# Variants of a minibinder against cytochrome C

Target, cytochrome C: MGAAGLLVLGTAGTSALQAQEPEFLLYGGKGQTQFLGCLNCSRFDKSSVWNKLGPHGSEFDEATIWSKTGVYGSQYSSLSPWHRHSTEAPEIRDRDGKSYGRFTRNQHGDRTKVESLLWILENYDYVIENLNDVRLEY

Starting binder: MTIEELITELQSLQRQMEANRVAFSAILNNPKAPREELHAKADEIFAKRRPLRARFEELMKRLTEKLAALA

Predicted starting complex, target first:
């Protein structure tokens, strides 16, 4: 238990402010069975969409929401959050399987009412332009 | 710096970076404010984080080296 054992650094995953929200898990594809990541997890979590090096946070893998040419990241793909008219965008669930609607820019597509997630959808251009900085706040 | 001084400053930096996270969360939950105002606030948060993160990483490296020297 030296000085290092008493130092609690980088363990900010469950603050009192964050305890009011469940983890928002994203599932897409036909049938909504493809896990696409956690929308509000720490950037150090392997499941997080904010983990730049993780399977769900990369801009270069086709199966992430940040890949501009991928099935889940292109604004022209019916399976991505960013298509303005699609009804096939990913669904948001918590660990108990409760649905929080779709993560979609389509205002008419059973869209989530979670304000923090709506902000990302409404400000997609700003978020993608500043993605590395946004990641650091998660 | 002593190990105690390093830990104290690292904790202070962590609190400041947590304050940035709280401020960013407040932006995400304030949909009625003008978009330009929210983007400007986010830009300020990003600018504040950069030096805090750099200092934190530097001091964590120093702490790690000092602890290894005690082994």

All structures and binding effects described here are computed, not measured.

## Trial 1: I3Q/N20R/R21Y

I3Q/N20R/R21Y, in helix 1, gives a far poorer predicted binder than the starting design, which is retained. Binder Arg21 originally hydrogen-bonds to target Gln18 and lies against target Glu137, while Ile3 and Asn20 contribute little contact. Losing a positive side chain beside that glutamate may hurt, but the variant has no reliable pose to confirm it.

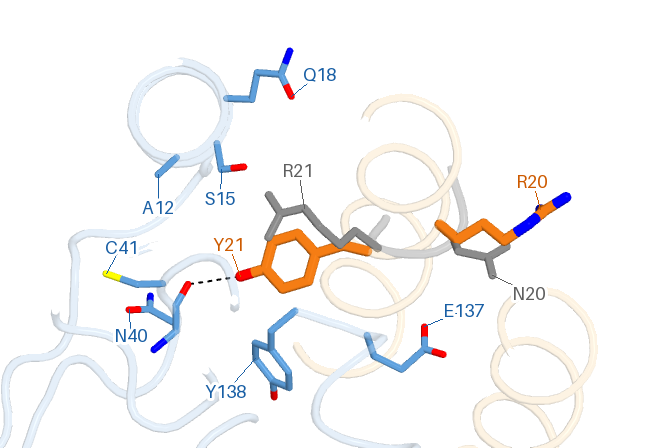
R21Y and N20R near target Gln18 and Glu137, with old side chains gray, new ones orange and target residues blue. Only one of the repeated predictions is pictured each time, with dashes for its possible hydrogen bonds; a bond that most other predictions lack is treated as absent in the text.

## Trial 2: L10F/I45H/F56Y

With L10F/I45H/F56Y, predicted binding is much weaker, and the starting design stays. Binder Leu10 normally meets target Leu9, and binder Ile45 meets target Glu137; position 56 has no stable partner. Aromatic rings may fit poorly at the two aliphatic positions, though the new complex is too uncertain to tell.

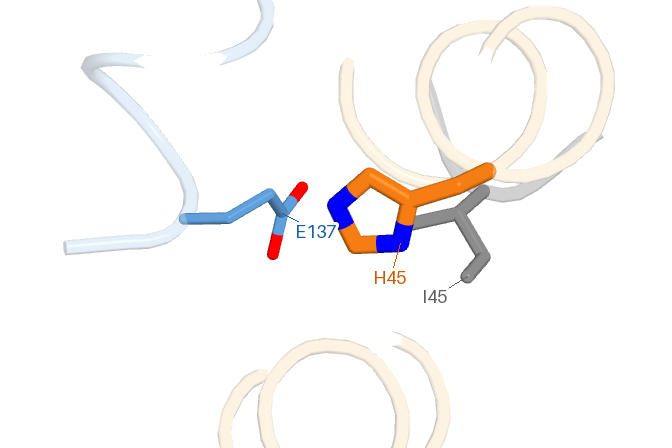
I45H beside target Glu137, overlaid on the earlier pose.

## Trial 3: L28Q

L28Q yields a better predicted binder and becomes the best design so far. Like the leucine, this helix 1 glutamine rests against target Ser116 and Trp119, but its amide adds a hydrogen bond to target Tyr138. Gaining a polar partner while preserving the packing plausibly helps, as may a new contact between binder Phe24 and target Trp119.

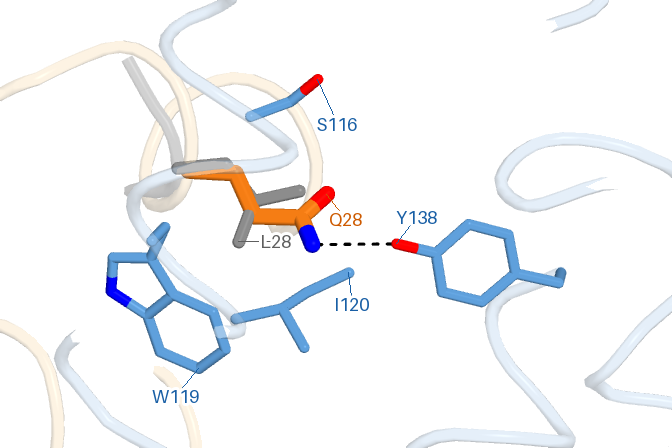
L28Q among target Ser116, Trp119 and Tyr138.

## Trial 4: Q28Y/D43I/I45H

Q28Y/D43I/I45H greatly weakens predicted binding and is set aside. No dependable pose emerges. The edits remove the binder's Gln28 amide and Asp43 carboxylate, which hydrogen-bond to target Tyr138 and Tyr126 respectively, and again replace its Ile45. Any of these changes could be responsible.

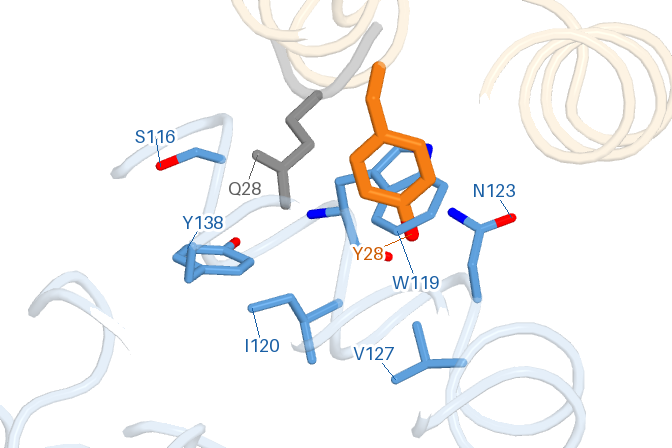
Q28Y overlaid on the earlier pose, near target Ser116, Trp119 and Tyr138.

## Trial 5: R21K/D43E/R49K

R21K/D43E/R49K makes a far poorer predicted binder and is dropped, although every charge is conserved. Binder Lys49 keeps the salt bridge to target Glu137, but the longer Glu43 loses the hydrogen bond to target Tyr126. The binder shifts, and its Ile45 and Phe46 leave target Glu137. Side-chain length and shape appear to matter beyond charge.

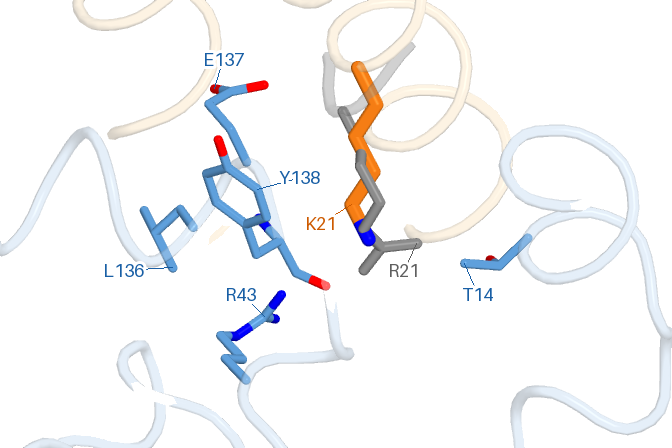
R21K near target Arg43 and Glu137.

## Trial 6: R35K/L38S/R49S

Predicted binding is stronger with R35K/L38S/R49S, and these helix 2 edits join L28Q. Two marginal contacts become hydrogen bonds: binder Lys35 to the target Glu122 backbone, and binder Ser38 to target Trp119. At binder position 49, serine trades the salt bridge with target Glu137 for a hydrogen bond and removes a positive charge near target Arg43, though binder Arg53 now approaches that residue. The new bonds may explain the gain, but no edit is tested alone.

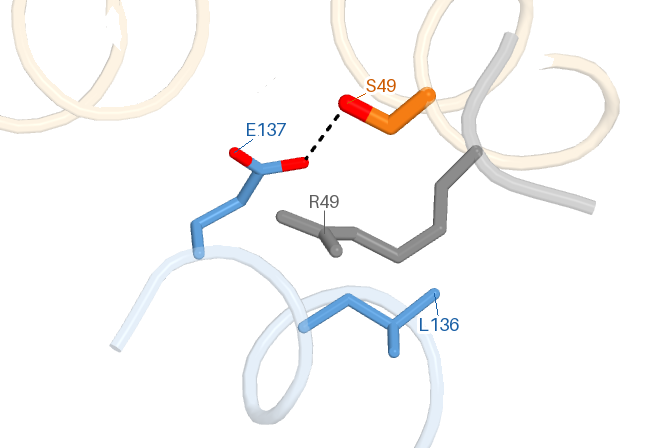
R49S beside target Leu136 and Glu137.

## Trial 7: S38K/H39N/F46N

S38K/H39N/F46N is a much poorer predicted binder than the best design so far and cannot be placed reliably. Before the edits, binder Phe46 spans target Tyr126, Asp133, Val134 and Glu137, a surface that a small, polar asparagine probably cannot cover. The hydrogen bonds made by binder Ser38 and His39 are also at risk.

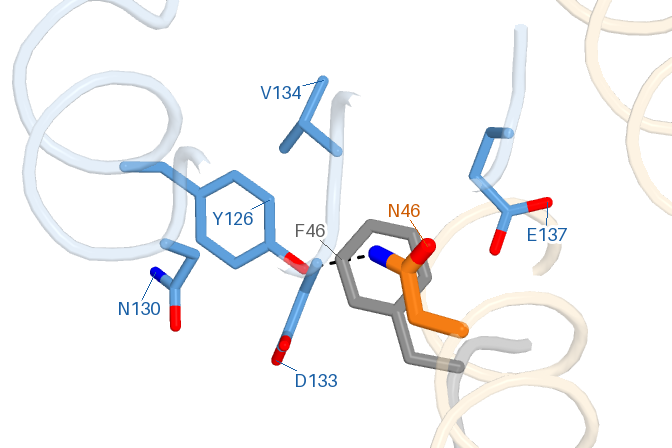
F46N amid target Tyr126, Asp133, Val134 and Glu137.

## Trial 8: M60A

M60A leaves predicted binding essentially unchanged and is not kept. In helix 2, the methionine touches target Leu6, whereas the alanine touches target Ala4. A long hydrophobic side chain seems unnecessary against this N-terminal stretch.

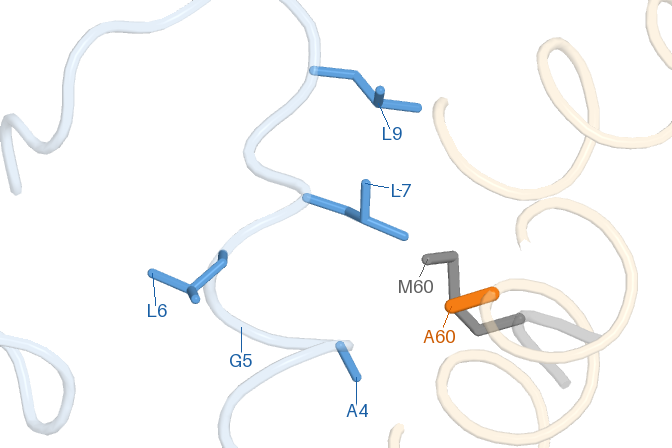
M60A near target Ala4 and Leu6.

## Trial 9: V22S/H39Y/F56L

V22S/H39Y/F56L is a comparable predicted binder, so the best design so far stands. Binder Tyr39 preserves the histidine's hydrogen bond to target Asn123 and its packing against target Tyr126, suggesting that either polar ring can serve. The backbone hydrogen bond with target Tyr126 disappears, as does the bond from binder Ser38 to target Trp119. Binder positions 22 and 56 hardly engage the target in either form.

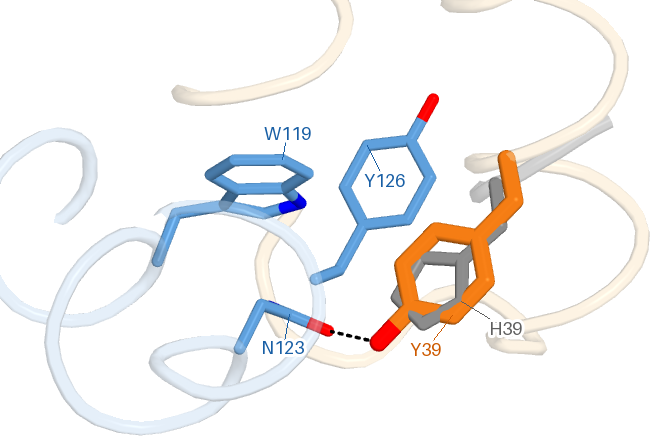
H39Y with target Trp119, Asn123 and Tyr126.

## Trial 10: K35Y

K35Y makes little difference to predicted binding and is not adopted. Lysine hydrogen-bonds to the backbone of target Glu122, and tyrosine bonds to the same residue, so a positive charge appears dispensable here.

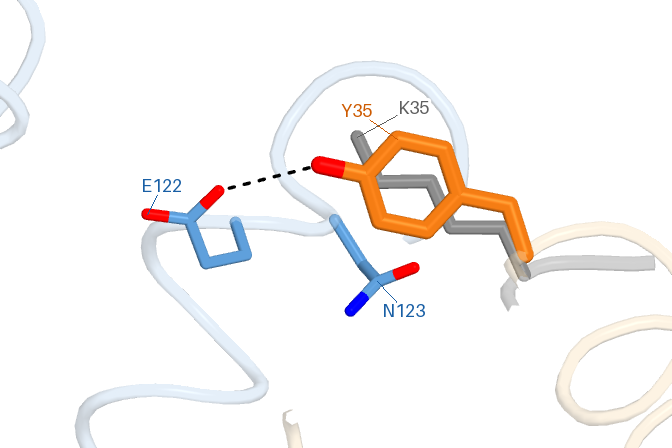
K35Y beside target Glu122 and Asn123.

## Trial 11: N20L/F24N/S49T

Predicted binding is far weaker after N20L/F24N/S49T, and the edits are discarded. Binder Phe24 had nestled against target Trp119, Val134 and Glu137, so losing its hydrophobic ring is a plausible cause. Without a trustworthy pose, however, effects from binder positions 20 and 49, both near target Glu137, remain possible.

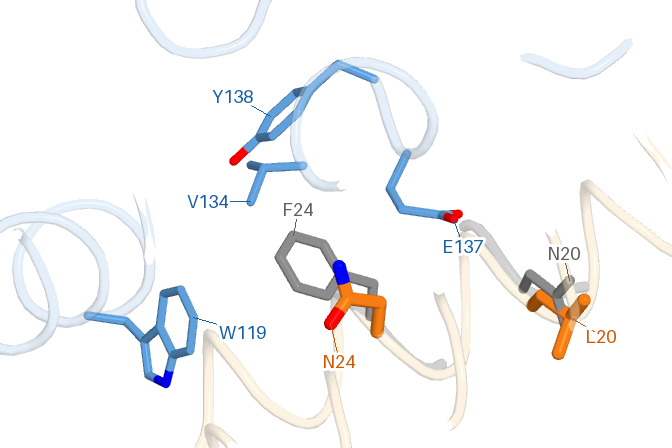
F24N and N20L overlaid on the earlier pose, near target Trp119, Val134 and Glu137.

## Trial 12: F24Y/Q28F/S49K

F24Y/Q28F/S49K produces a much poorer predicted binder and is not retained. Binder Tyr24 still meets target Glu137 but loses target Trp119 and Val134, perhaps because its hydroxyl is ill suited to that nonpolar patch. Binder Phe28 packs as glutamine did but cannot hydrogen-bond to target Tyr138, and binder Pro31 and Ser38 also lose their contacts with target Trp119. A salt bridge from binder Lys49 to target Glu137 evidently does not compensate.

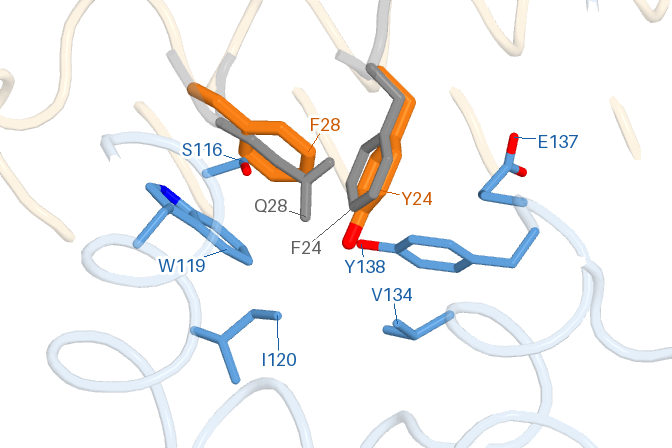
Q28F and F24Y among target Trp119, Val134, Glu137 and Tyr138.

## Trial 13: N29E

With N29E, predicted binding holds level, and the best design so far is unchanged. The helix 1 asparagine only grazes target Glu115 and Ser116. Glutamate brings negative charge near target Glu21 and Glu115 without an evident penalty, possibly because water screens this peripheral position.

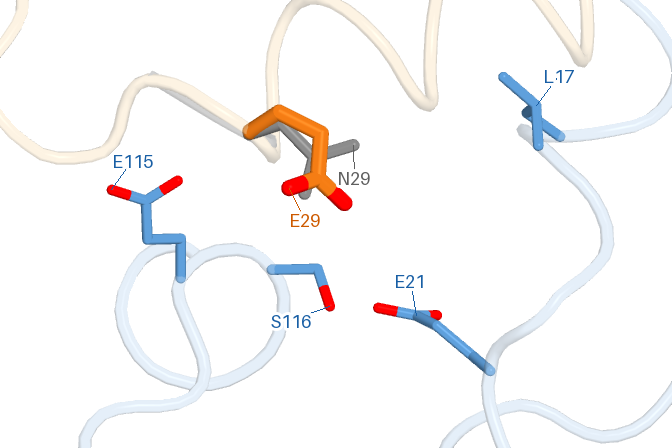
N29E near target Glu21, Glu115 and Ser116.

## Trial 14: I27V

I27V gives a similar predicted binder and is not taken up here. Valine is one carbon smaller yet still reaches target Trp119 from helix 1, which seems sufficient. Binder His39 loses its backbone hydrogen bond with target Tyr126 at no apparent net cost.

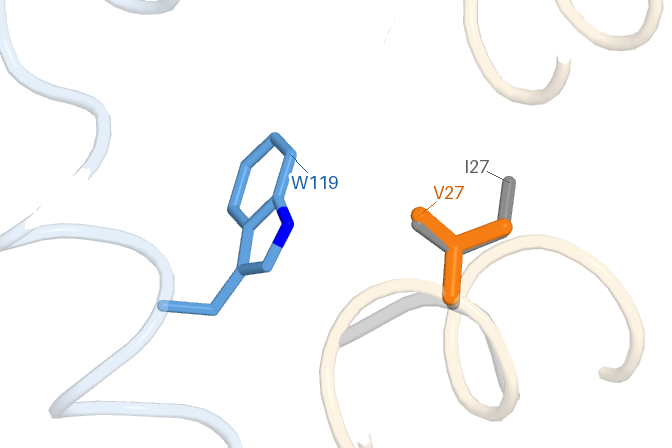
I27V against target Trp119.

## Trial 15: E18Q/V22E/I27V

Predicted binding is about the same for E18Q/V22E/I27V, which is passed over. Binder position 18 gives up its contact with target Gly13, and position 22 its faint touch on target Leu17, so both look expendable. Binder Val27 again sits against target Trp119.

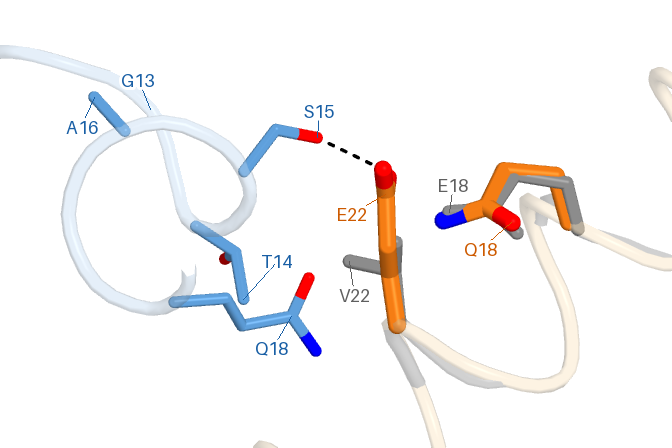
E18Q and V22E near target Gly13, Ser15 and Gln18.

## Trial 16: I27V/N29K/R53H

I27V/N29K/R53H is a better predicted binder, and all three edits are carried forward. In helix 2, binder Arg53 had placed a positive charge near target Arg43. Histidine, usually neutral, instead hydrogen-bonds to that arginine and lies against target Leu136. This is an attractive explanation, since I27V alone changes little and binder Lys29 only brushes the target. Still, R53H is not isolated, and the lysine may benefit from nearby target Glu21 and Glu115.

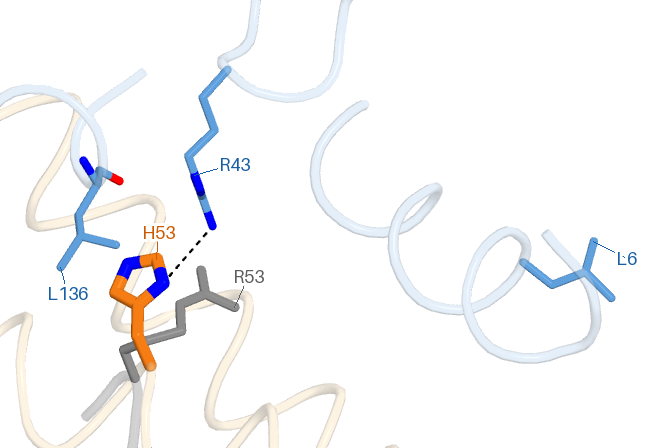
R53H with target Leu6, Arg43 and Leu136.

## Trial 17: Q14H/Q28L/K29R

Q14H/Q28L/K29R roughly matches the best design so far in predicted binding and does not replace it. Binder position 14 exchanges a hydrogen bond to the target Leu7 backbone for packing against target Leu9, while position 29 stays peripheral. Binder Leu28 keeps its packing but loses the bond to target Tyr138. Given trial 3, a penalty might be expected, and the contacts do not explain its absence.

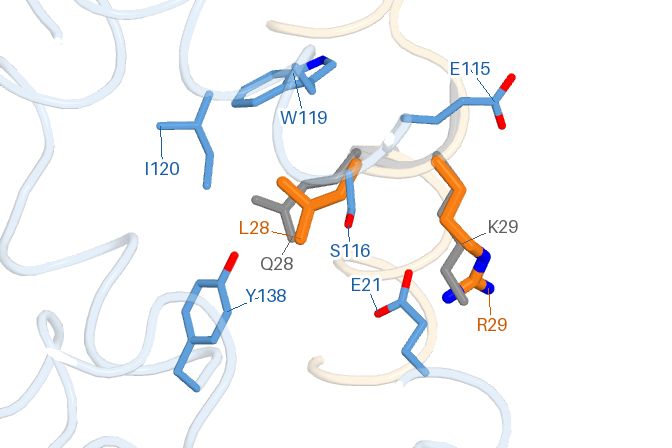
Q28L and K29R near target Glu115, Ser116, Trp119 and Tyr138.

## Trial 18: R21Y/A42Y/H53F

R21Y/A42Y/H53F makes predicted binding far weaker and is rejected. Binder Tyr21 leaves target Glu137 and Tyr138 for target Met1, and binder Phe53 cannot hydrogen-bond to target Arg43. Binder Tyr42 keeps alanine's contact with target Tyr126 and adds a hydrogen bond to target Trp119, but the pose moves, separating binder Val27 and Ser38 from that tryptophan. Bulk at position 42 may pry the surfaces apart, though either other edit could contribute.

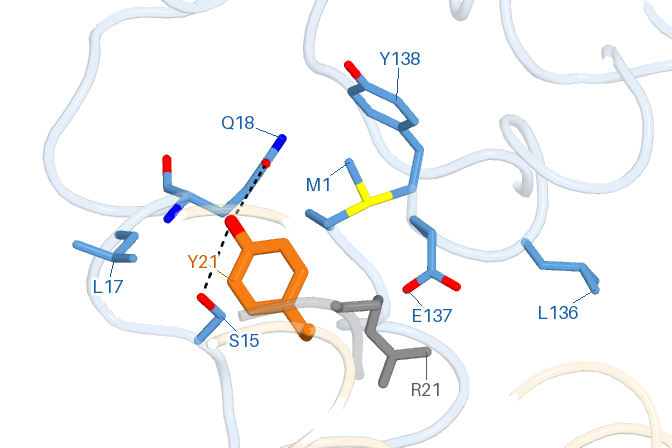
R21Y with target Met1, Gln18, Glu137 and Tyr138.

## The best design: I27V/L28Q/N29K/R35K/L38S/R49S/R53H

The best design overall combines the edits of trials 3, 6 and 16. It is a far better predicted binder than the start, with a confidently modelled interface.

Its sequence: MTIEELITELQSLQRQMEANRVAFSAVQKNPKAPKEESHAKADEIFAKSRPLHARFEELMKRLTEKLAALA

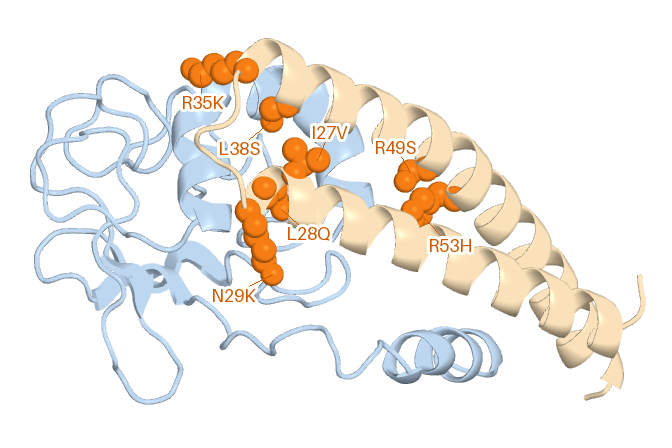
The whole complex, with the target pale blue, the binder pale orange and side chains that differ from the start as orange spheres.

## What this target wants from a binder

The predictions favor nonpolar packing around target Trp119, Tyr126 and Val134 and along target Glu137. The binder supplies it through the rings of Phe24 and Phe46, supported by valine or isoleucine at 27, Pro31, a small Ala42 and Ile45.

Around this core, they favor well-fitted polar groups. Binder Gln28 pairs with target Tyr138, although its advantage may depend on context. Binder Ser38, Asp43 and Ser49 hydrogen-bond to target Trp119, Tyr126 and Glu137 respectively. Histidine or tyrosine at binder position 39 serves target Asn123, binder Arg50 forms a salt bridge with target Asp133, and binder His53 suits target Arg43. Binder positions 18, 22, 29, 35, 56 and 60 tolerate the substitutions tried.

The predictions argue against making binder positions 24 or 46 polar, putting aromatic rings at 28, 42 or 45, and replacing Arg21 or Asp43, even with the same charge. Because these cautions come from combined edits, the share of each remains uncertain.